Mutating a nanobody against ribosomal protein uL22

The target is uL22, a protein of the large ribosomal subunit, from the Bacteroidota/Chlorobiota group of bacteria. The sequence used may cover just one domain.

Target sequence: MQARAVRRHIRSSPLKMRRVINLVRDRSVPEAVAILDYMPQKVTGVVEKTIRSAVYNLMDQHDERFDEGALKLKEIRADEGPTFQRHQARARGRAAPIRKRTTHLKVVVAVEEEAPEEAAA

Starting nanobody: QVQLVESGGGSAQPGGSLRLSCAVSGSTLGKVPVGWFRQAPGKQRELVARIGVAFGTTNYADSVKGRFTISRDNGWNTVYLQSNSLKPEDSAVYYCNVKEPSVGSKGSYNYWGQGTQVTVSS

Structure prediction before any mutation:
Amino acid sequence: MQARAVRRHIRSSPLKMRRVINLVRDRSVPEAVAILDYMPQKVTGVVEKTIRSAVYNLMDQHDERFDEGALKLKEIRADEGPTFQRHQARARGRAAPIRKRTTHLKVVVAVEEEAPEEAAA
Amino acid sequence: QVQLVESGGGSAQPGGSLRLSCAVSGSTLGKVPVGWFRQAPGKQRELVARIGVAFGTTNYADSVKGRFTISRDNGWNTVYLQSNSLKPEDSAVYYCNVKEPSVGSKGSYNYWGQGTQVTVSS
């Protein structure tokens, strides 16, 4: 069982986004949320929101089980989106373009098959 | 350094209730998943209940479903286990556990309290 969420046109570069999502790749949903809540970066909010959206989509598809400890990030990736141009106020009769990168964020969450709880030491 | 202190254990008669508390301090992340485990003499430590950080969902061992309730305070400083309709087989040392994910690696740090004894007379 799995579901996805995609958020397009995020006003942050793919590089900045990848620094965040790499820290939570392959983690369970609770672990990912705990890490994201700790981190100070602006993009952590959109990452967490996208993860939550994927979980809500999973719940919409299935109405029988919801144990957040069994949810795992199956896929999380940042793809390059369109680059927008902006122009600074004119100086010396010429505008200079400024490039603003965007990111498309894809999150797939899956229910992990039940496994024995690890006895921690 | 995460520190966990259990309290609220003691003796109960069958059908009675106890409320266990786990005080959590020293967590870098602040909001982490917390679980209650127990270990009876001669048995392996087993999960009793877990409360999640993302949606606040709970998970219970089949042996305690409907009788035990895990909860936490709003400040994430204390996790409770309300243990109702106690049975002699619930007698064990109860431990709280925090598994704090490591930022920057794929591992987690696993922290245990010293435990609190629950004894249900037969």

The site is mostly helical. One face carries the target's P30, E31, A34, I35, D37 and Y38, with R27 on an adjoining loop, and a neighbouring patch holds R52, V55, Y56, D67 and E68. The nanobody begins with CDR1 and CDR3 on the first face and CDR2 reaching the second patch. Numbering is sequential along each chain, with no antibody scheme, and all mutations are in the nanobody. Every structure and outcome here comes from prediction, and no binding has been measured. The starting design serves as the current lead.

The first candidate carries T28V in CDR1 with S102A and S108R in CDR3, and is predicted to be tolerated. Valine rests on the target's Y38 as threonine does, and alanine keeps the hydrogen bond to target R27, which is made through the backbone. Arginine turns a hydrogen bond with target E31 into a salt bridge, without net gain for the set. The current lead is unchanged.

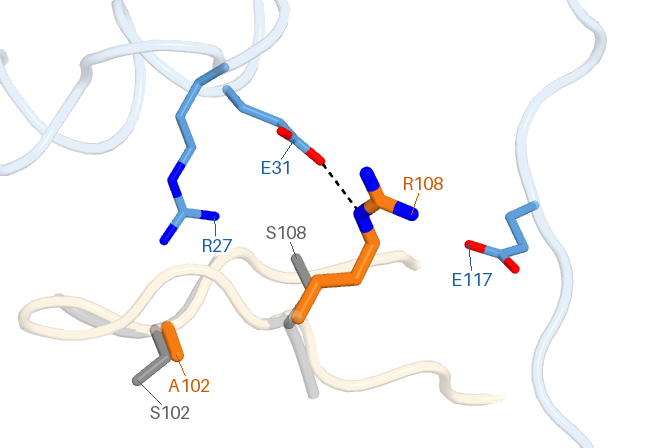
S108R and S102A near target R27, E31 and E117, with old side chains gray, new ones orange and target residues blue. Each close-up shows one of several predicted models, with close polar atoms joined by dashes; the text follows the consensus of the predictions, so the two can differ.

With F55Q and N59L, both in CDR2, the modelled interface deteriorates sharply. In the current lead, F55 lies against the target's R52, V55, Y56 and E68, while N59 hydrogen bonds to target D67. The candidate has no reliable placement, so its contacts cannot be read. Losing an aromatic ring from a partly hydrophobic patch could be responsible, as could losing a hydrogen bond donor beside an aspartate. Neither mutation is kept.

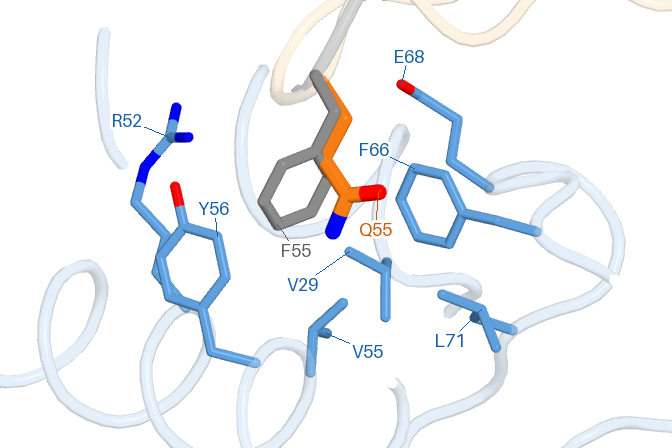
F55Q laid onto the earlier pose, among target residues including R52, V55, Y56 and E68.

Next, V53K in CDR2 and S108T in CDR3 come out ahead in the prediction. Threonine keeps serine's hydrogen bond to target E31 and, with its extra methyl group, also packs against it. Lysine gives up valine's contact with target P30 and backbone bond to E68, which it now only grazes. Elsewhere, the nanobody's K31 forms a salt bridge with target D37 and F55 reaches target V29, although T28 leaves Y38. The gain cannot be assigned to either mutation alone, and both enter the current lead.

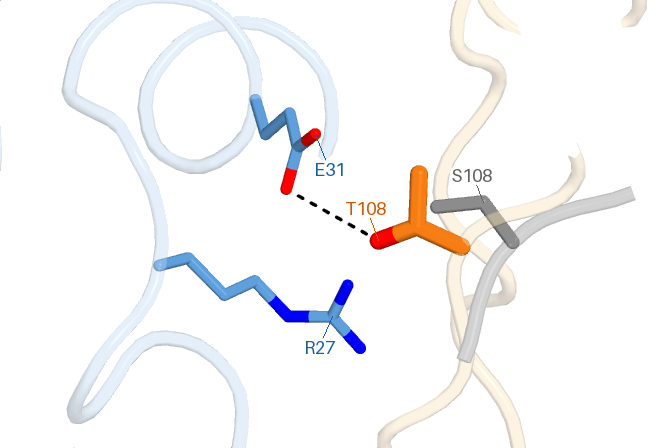
S108T beside target R27 and E31.

K31I in CDR1 with K106P in CDR3 is predicted to be harmful. Isoleucine packs on the target's V33 and A34 but cannot keep lysine's salt bridge to D37. Proline loses a hydrogen bond to the backbone of target N22 and only brushes R27. Added hydrophobic contact apparently fails to repay the lost polar ones in this pose, and the pair is dropped.

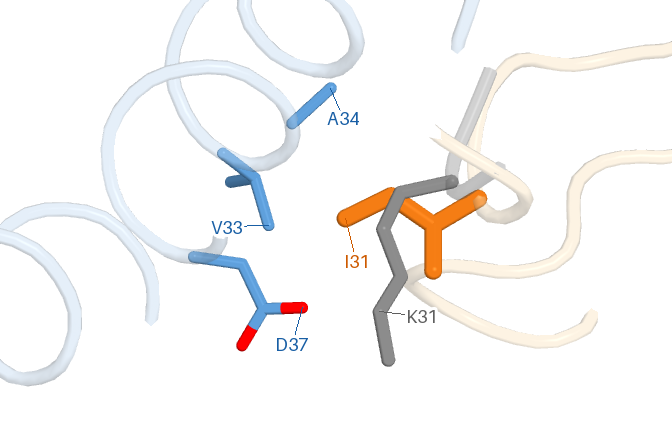
K31I beside target V33, A34 and D37.

The pairing of V103L and K106P, both in CDR3, is predicted to be harmless. Leucine covers the target's I35 and Y38 just as valine does. Proline again loses the bond to N22, so that bond looks dispensable, and suspicion for the previous result shifts toward K31I and the missing salt bridge. The current lead stays as it is.

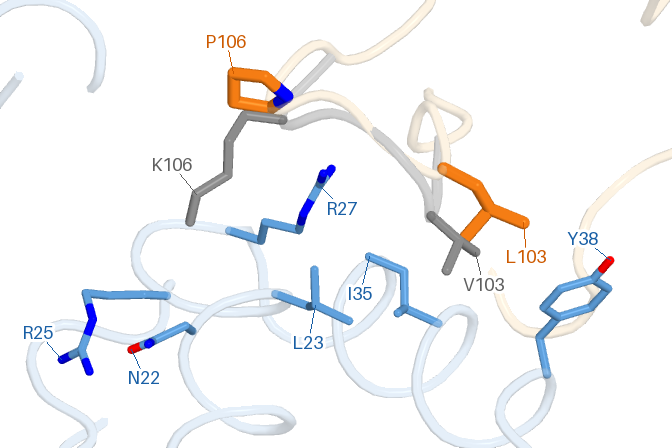
V103L and K106P with target residues including N22, R27, I35 and Y38.

When P33S in CDR1 is combined with K106P, the modelled interface improves. The pose shifts: serine has no lasting contact where proline lay on target P30, and the nanobody's V32 packs there instead. P106 now rests on target D26, P101 reaches A34, and the backbone of G107 bonds to E31. The K31 salt bridge disappears, as does L29's contact with target A34. Since K106P brings no gain in its earlier pairings, a more flexible CDR1 may be what lets the nanobody resettle, though P33S is not tested alone. Both mutations are carried forward.

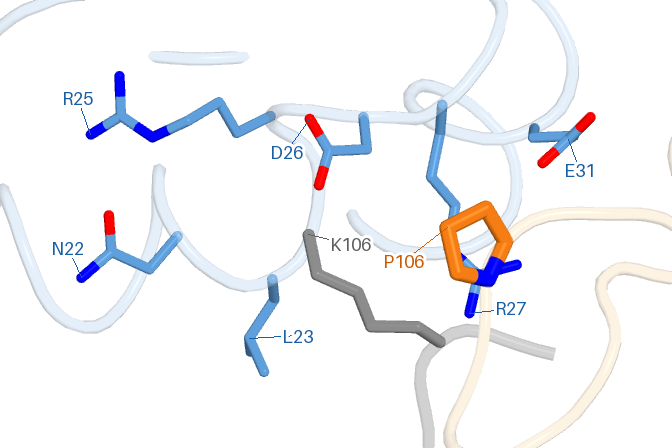
K106P among target residues including N22, D26, R27 and E31.

F55M in CDR2 and T108P in CDR3 together are predicted to be severely damaging. Methionine holds on to the target's V55 and E68 but loses the ring's contacts with V29 and Y56. Proline hardly reaches target E31, and the neighbouring loop lets go: S105 and G107 lose their backbone bonds to target R27, and P106 leaves D26. Proline's rigid backbone may distort CDR3, but with both loops losing contacts the blame cannot be divided. Both are discarded.

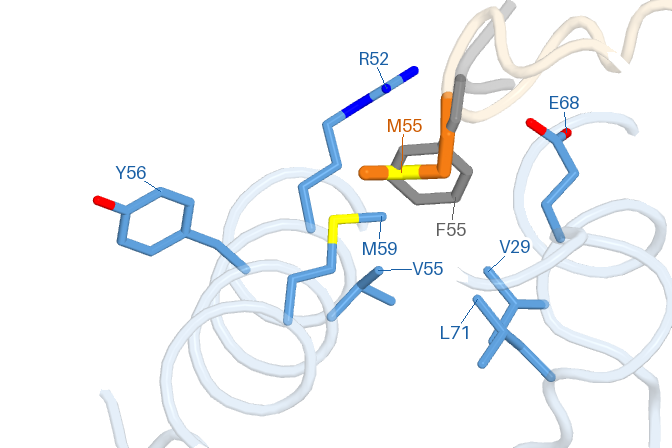
F55M among target residues including V29, V55, Y56 and E68.

The candidate with G30S in CDR1 and N59F in CDR2 comes out far behind in the prediction. Glycine sits at the margin of target A34 and Y38, and serine makes no stable contact. Phenylalanine packs on the target's F66 and D67 but cannot hydrogen bond to the aspartate as asparagine does. In CDR3, P106 leaves target D26 and G107 loses its bond to E31. These changes do not clearly explain so large a fall. The current lead stands.

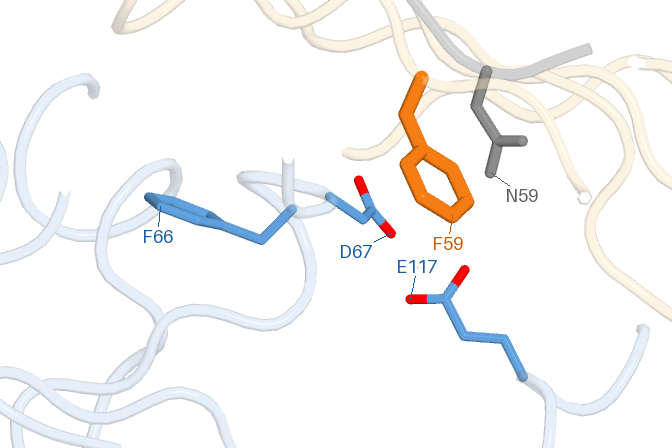
N59F near target F66, D67 and E117.

F55W and T57S in CDR2, with S105G in CDR3, are predicted to be very harmful. No dependable pose emerges. Tryptophan may be too bulky for the space phenylalanine fills by the target's V55 and Y56. Serine lacks the methyl group of T57, which packs on and hydrogen bonds to target E68, and glycine could loosen the backbone that binds R27. None of the three is retained.

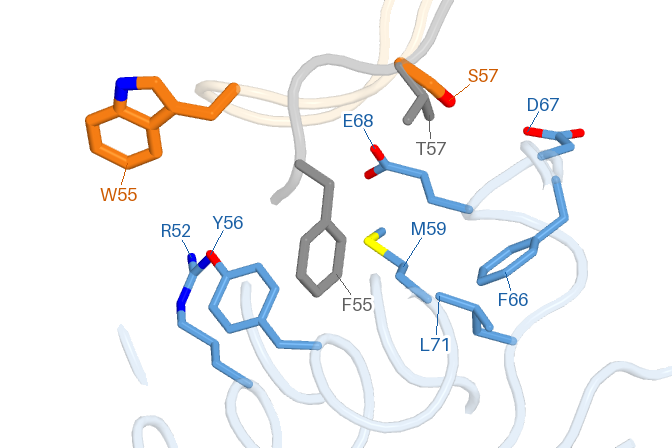
F55W and T57S laid onto the earlier pose, near target residues including R52, Y56 and E68.

With G30T in CDR1 and G52A and F55Y in CDR2, the modelled interface deteriorates greatly. Again the nanobody cannot be placed with confidence. Both glycines lie at the edge of contact, G30 by target A34 and Y38 and G52 by target E68, and side chains there could alter the loops. Tyrosine adds a hydroxyl that the patch around target V29 and V55 may not accommodate. The cause is unresolved, and the set is dropped.

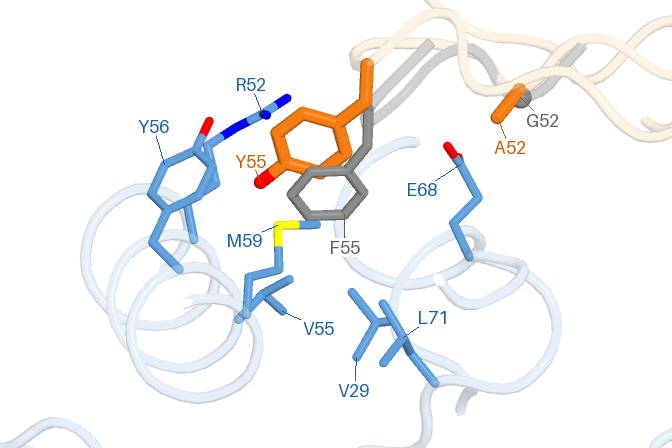
F55Y and G52A laid onto the earlier pose, near target residues including V29, V55, Y56 and E68.

P106K and G107E, adjacent in CDR3, come out behind in the prediction. The restored lysine looks well suited, with a salt bridge to target D26, a hydrogen bond to the backbone of R25 and packing on R27. Glutamate, however, loses glycine's backbone bonds to target R27 and E31, and S105 also lets go of R27. The loop's backbone fit may be worth more than the new charge pair. The current lead keeps proline and glycine.

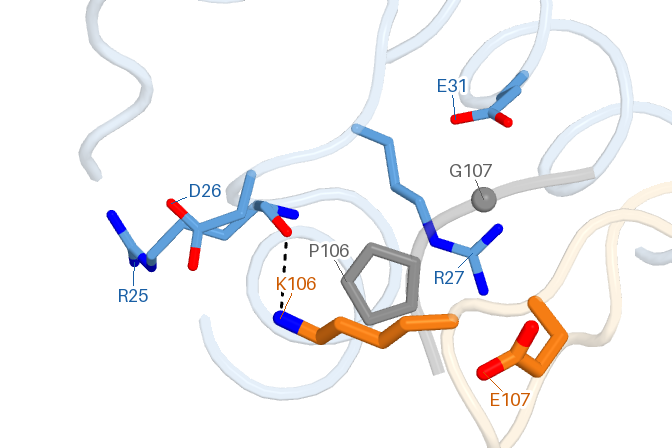
P106K and G107E beside target R25, D26, R27 and E31.

The combination of K31I in CDR1, G52Y in CDR2 and E100K in CDR3 is predicted to be advantageous. Tyrosine packs on the target's P30, E68 and G69, where glycine offered almost nothing, making it the likeliest contributor, though it is not isolated. I31 and K100 only skim target A34 and Y38 respectively, and this time K31 has no salt bridge to lose. Target D37 gains a salt bridge from K53 and a hydrogen bond from the backbone of G30, while P101 reaches Y38. The contacts of F55 with target V29, N59 with D67 and P106 with D26 are lost. All three mutations join the current lead.

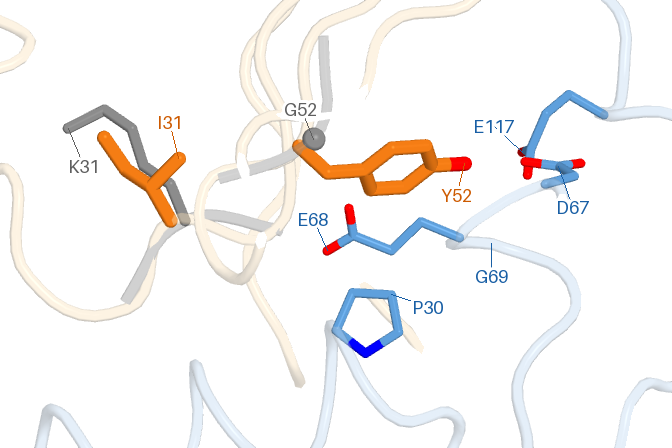
G52Y and K31I, with target P30, D67, E68, G69 and E117.

T57M in CDR2, with S105D and G107D in CDR3, leaves the prediction about level. Methionine keeps the backbone bond to target E68 and trades threonine's side-chain hydrogen bond for packing on the target's M59, F66 and E68. D105 still binds target R27 through its backbone, D107 loses that bond, and N59 regains D67. Gains and losses seem to cancel, and nothing is carried forward.

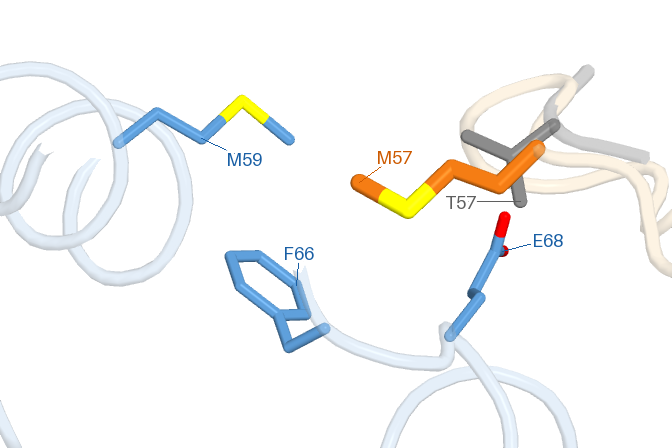
T57M beside target M59, F66 and E68.

Y52K in CDR2 with K100W in CDR3 is predicted to be strongly damaging. Lysine forms a salt bridge with target D67 and still lies along E68 and G69, but loses P30. Tryptophan, for all its size, remains at the fringe of target Y38. Although the framework picks up contacts near the target's C-terminus, L29 leaves Y38, G30 loses D37 and V103 leaves I35. The ring at position 52 may help seat the nanobody on this helix, though the tryptophan could also be disruptive. Neither is kept.

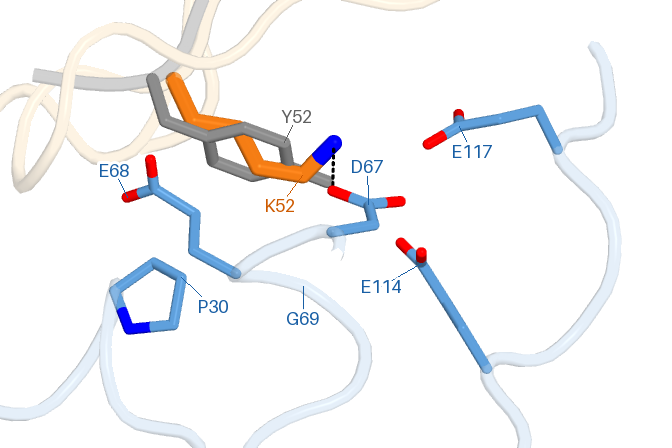
Y52K near target residues including P30, D67, E68 and G69.

V103I and S105A, both in CDR3, are predicted to be tolerated. Isoleucine lies on the target's I35 and Y38 like valine, and alanine preserves the backbone bond to R27, which needs no serine hydroxyl. The current lead is unchanged.

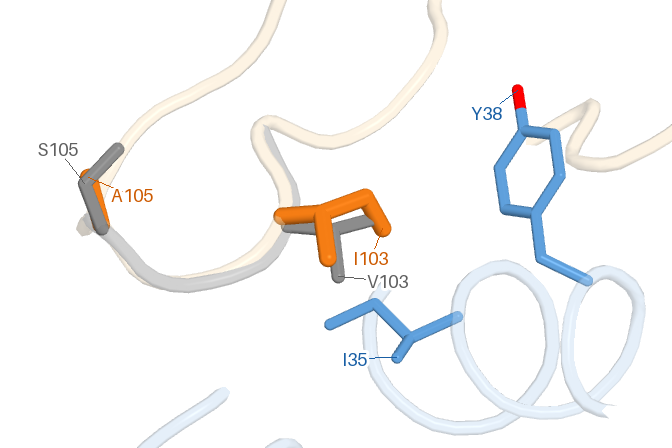
V103I and S105A, with target I35 and Y38.

The best design overall is the current lead, carrying K31I, P33S, G52Y, V53K, E100K, K106P and S108T. It comes out far ahead of the start in the prediction, and its interface is modelled with confidence.

Final nanobody: QVQLVESGGGSAQPGGSLRLSCAVSGSTLGIVSVGWFRQAPGKQRELVARIYKAFGTTNYADSVKGRFTISRDNGWNTVYLQSNSLKPEDSAVYYCNVKKPSVGSPGTYNYWGQGTQVTVSS

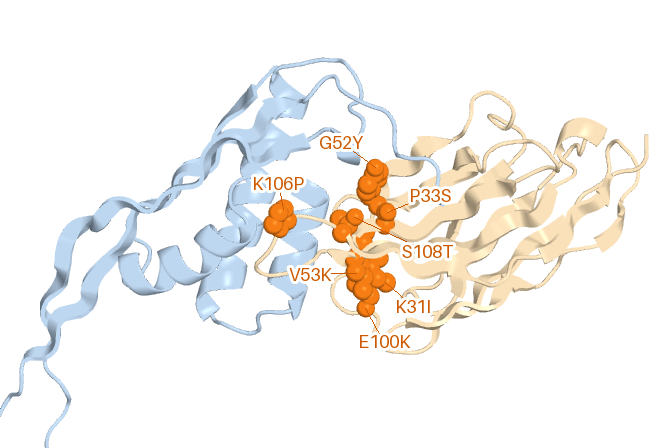
The final complex, with the target pale blue, the nanobody pale orange and side chains that differ from the start as orange spheres.

Against this target, the predictions favor phenylalanine at nanobody position 55, lying on the target's R52, V55, Y56 and E68. Every candidate replacing it fares much worse, although each also carries other mutations. Nearby, they favor tyrosine at 52 over target P30, lysine at 53 opposite D37, and backbone bonds from 55 and 57 to E68. Target Y38 and its helix want nonpolar cover from L29, P101 and position 103, where valine, leucine and isoleucine all serve. Target R27 is held by the CDR3 backbone, with latitude in the side chains at 102 and 105, and threonine at 108 suits target E31.

With the same caution about combined mutations, the predictions argue against replacing G30, putting hydrophobic residues at 59, or placing proline at 108. They also discourage trading packing or backbone bonds for a salt bridge, since a new charge pair does not reliably improve the modelled interface.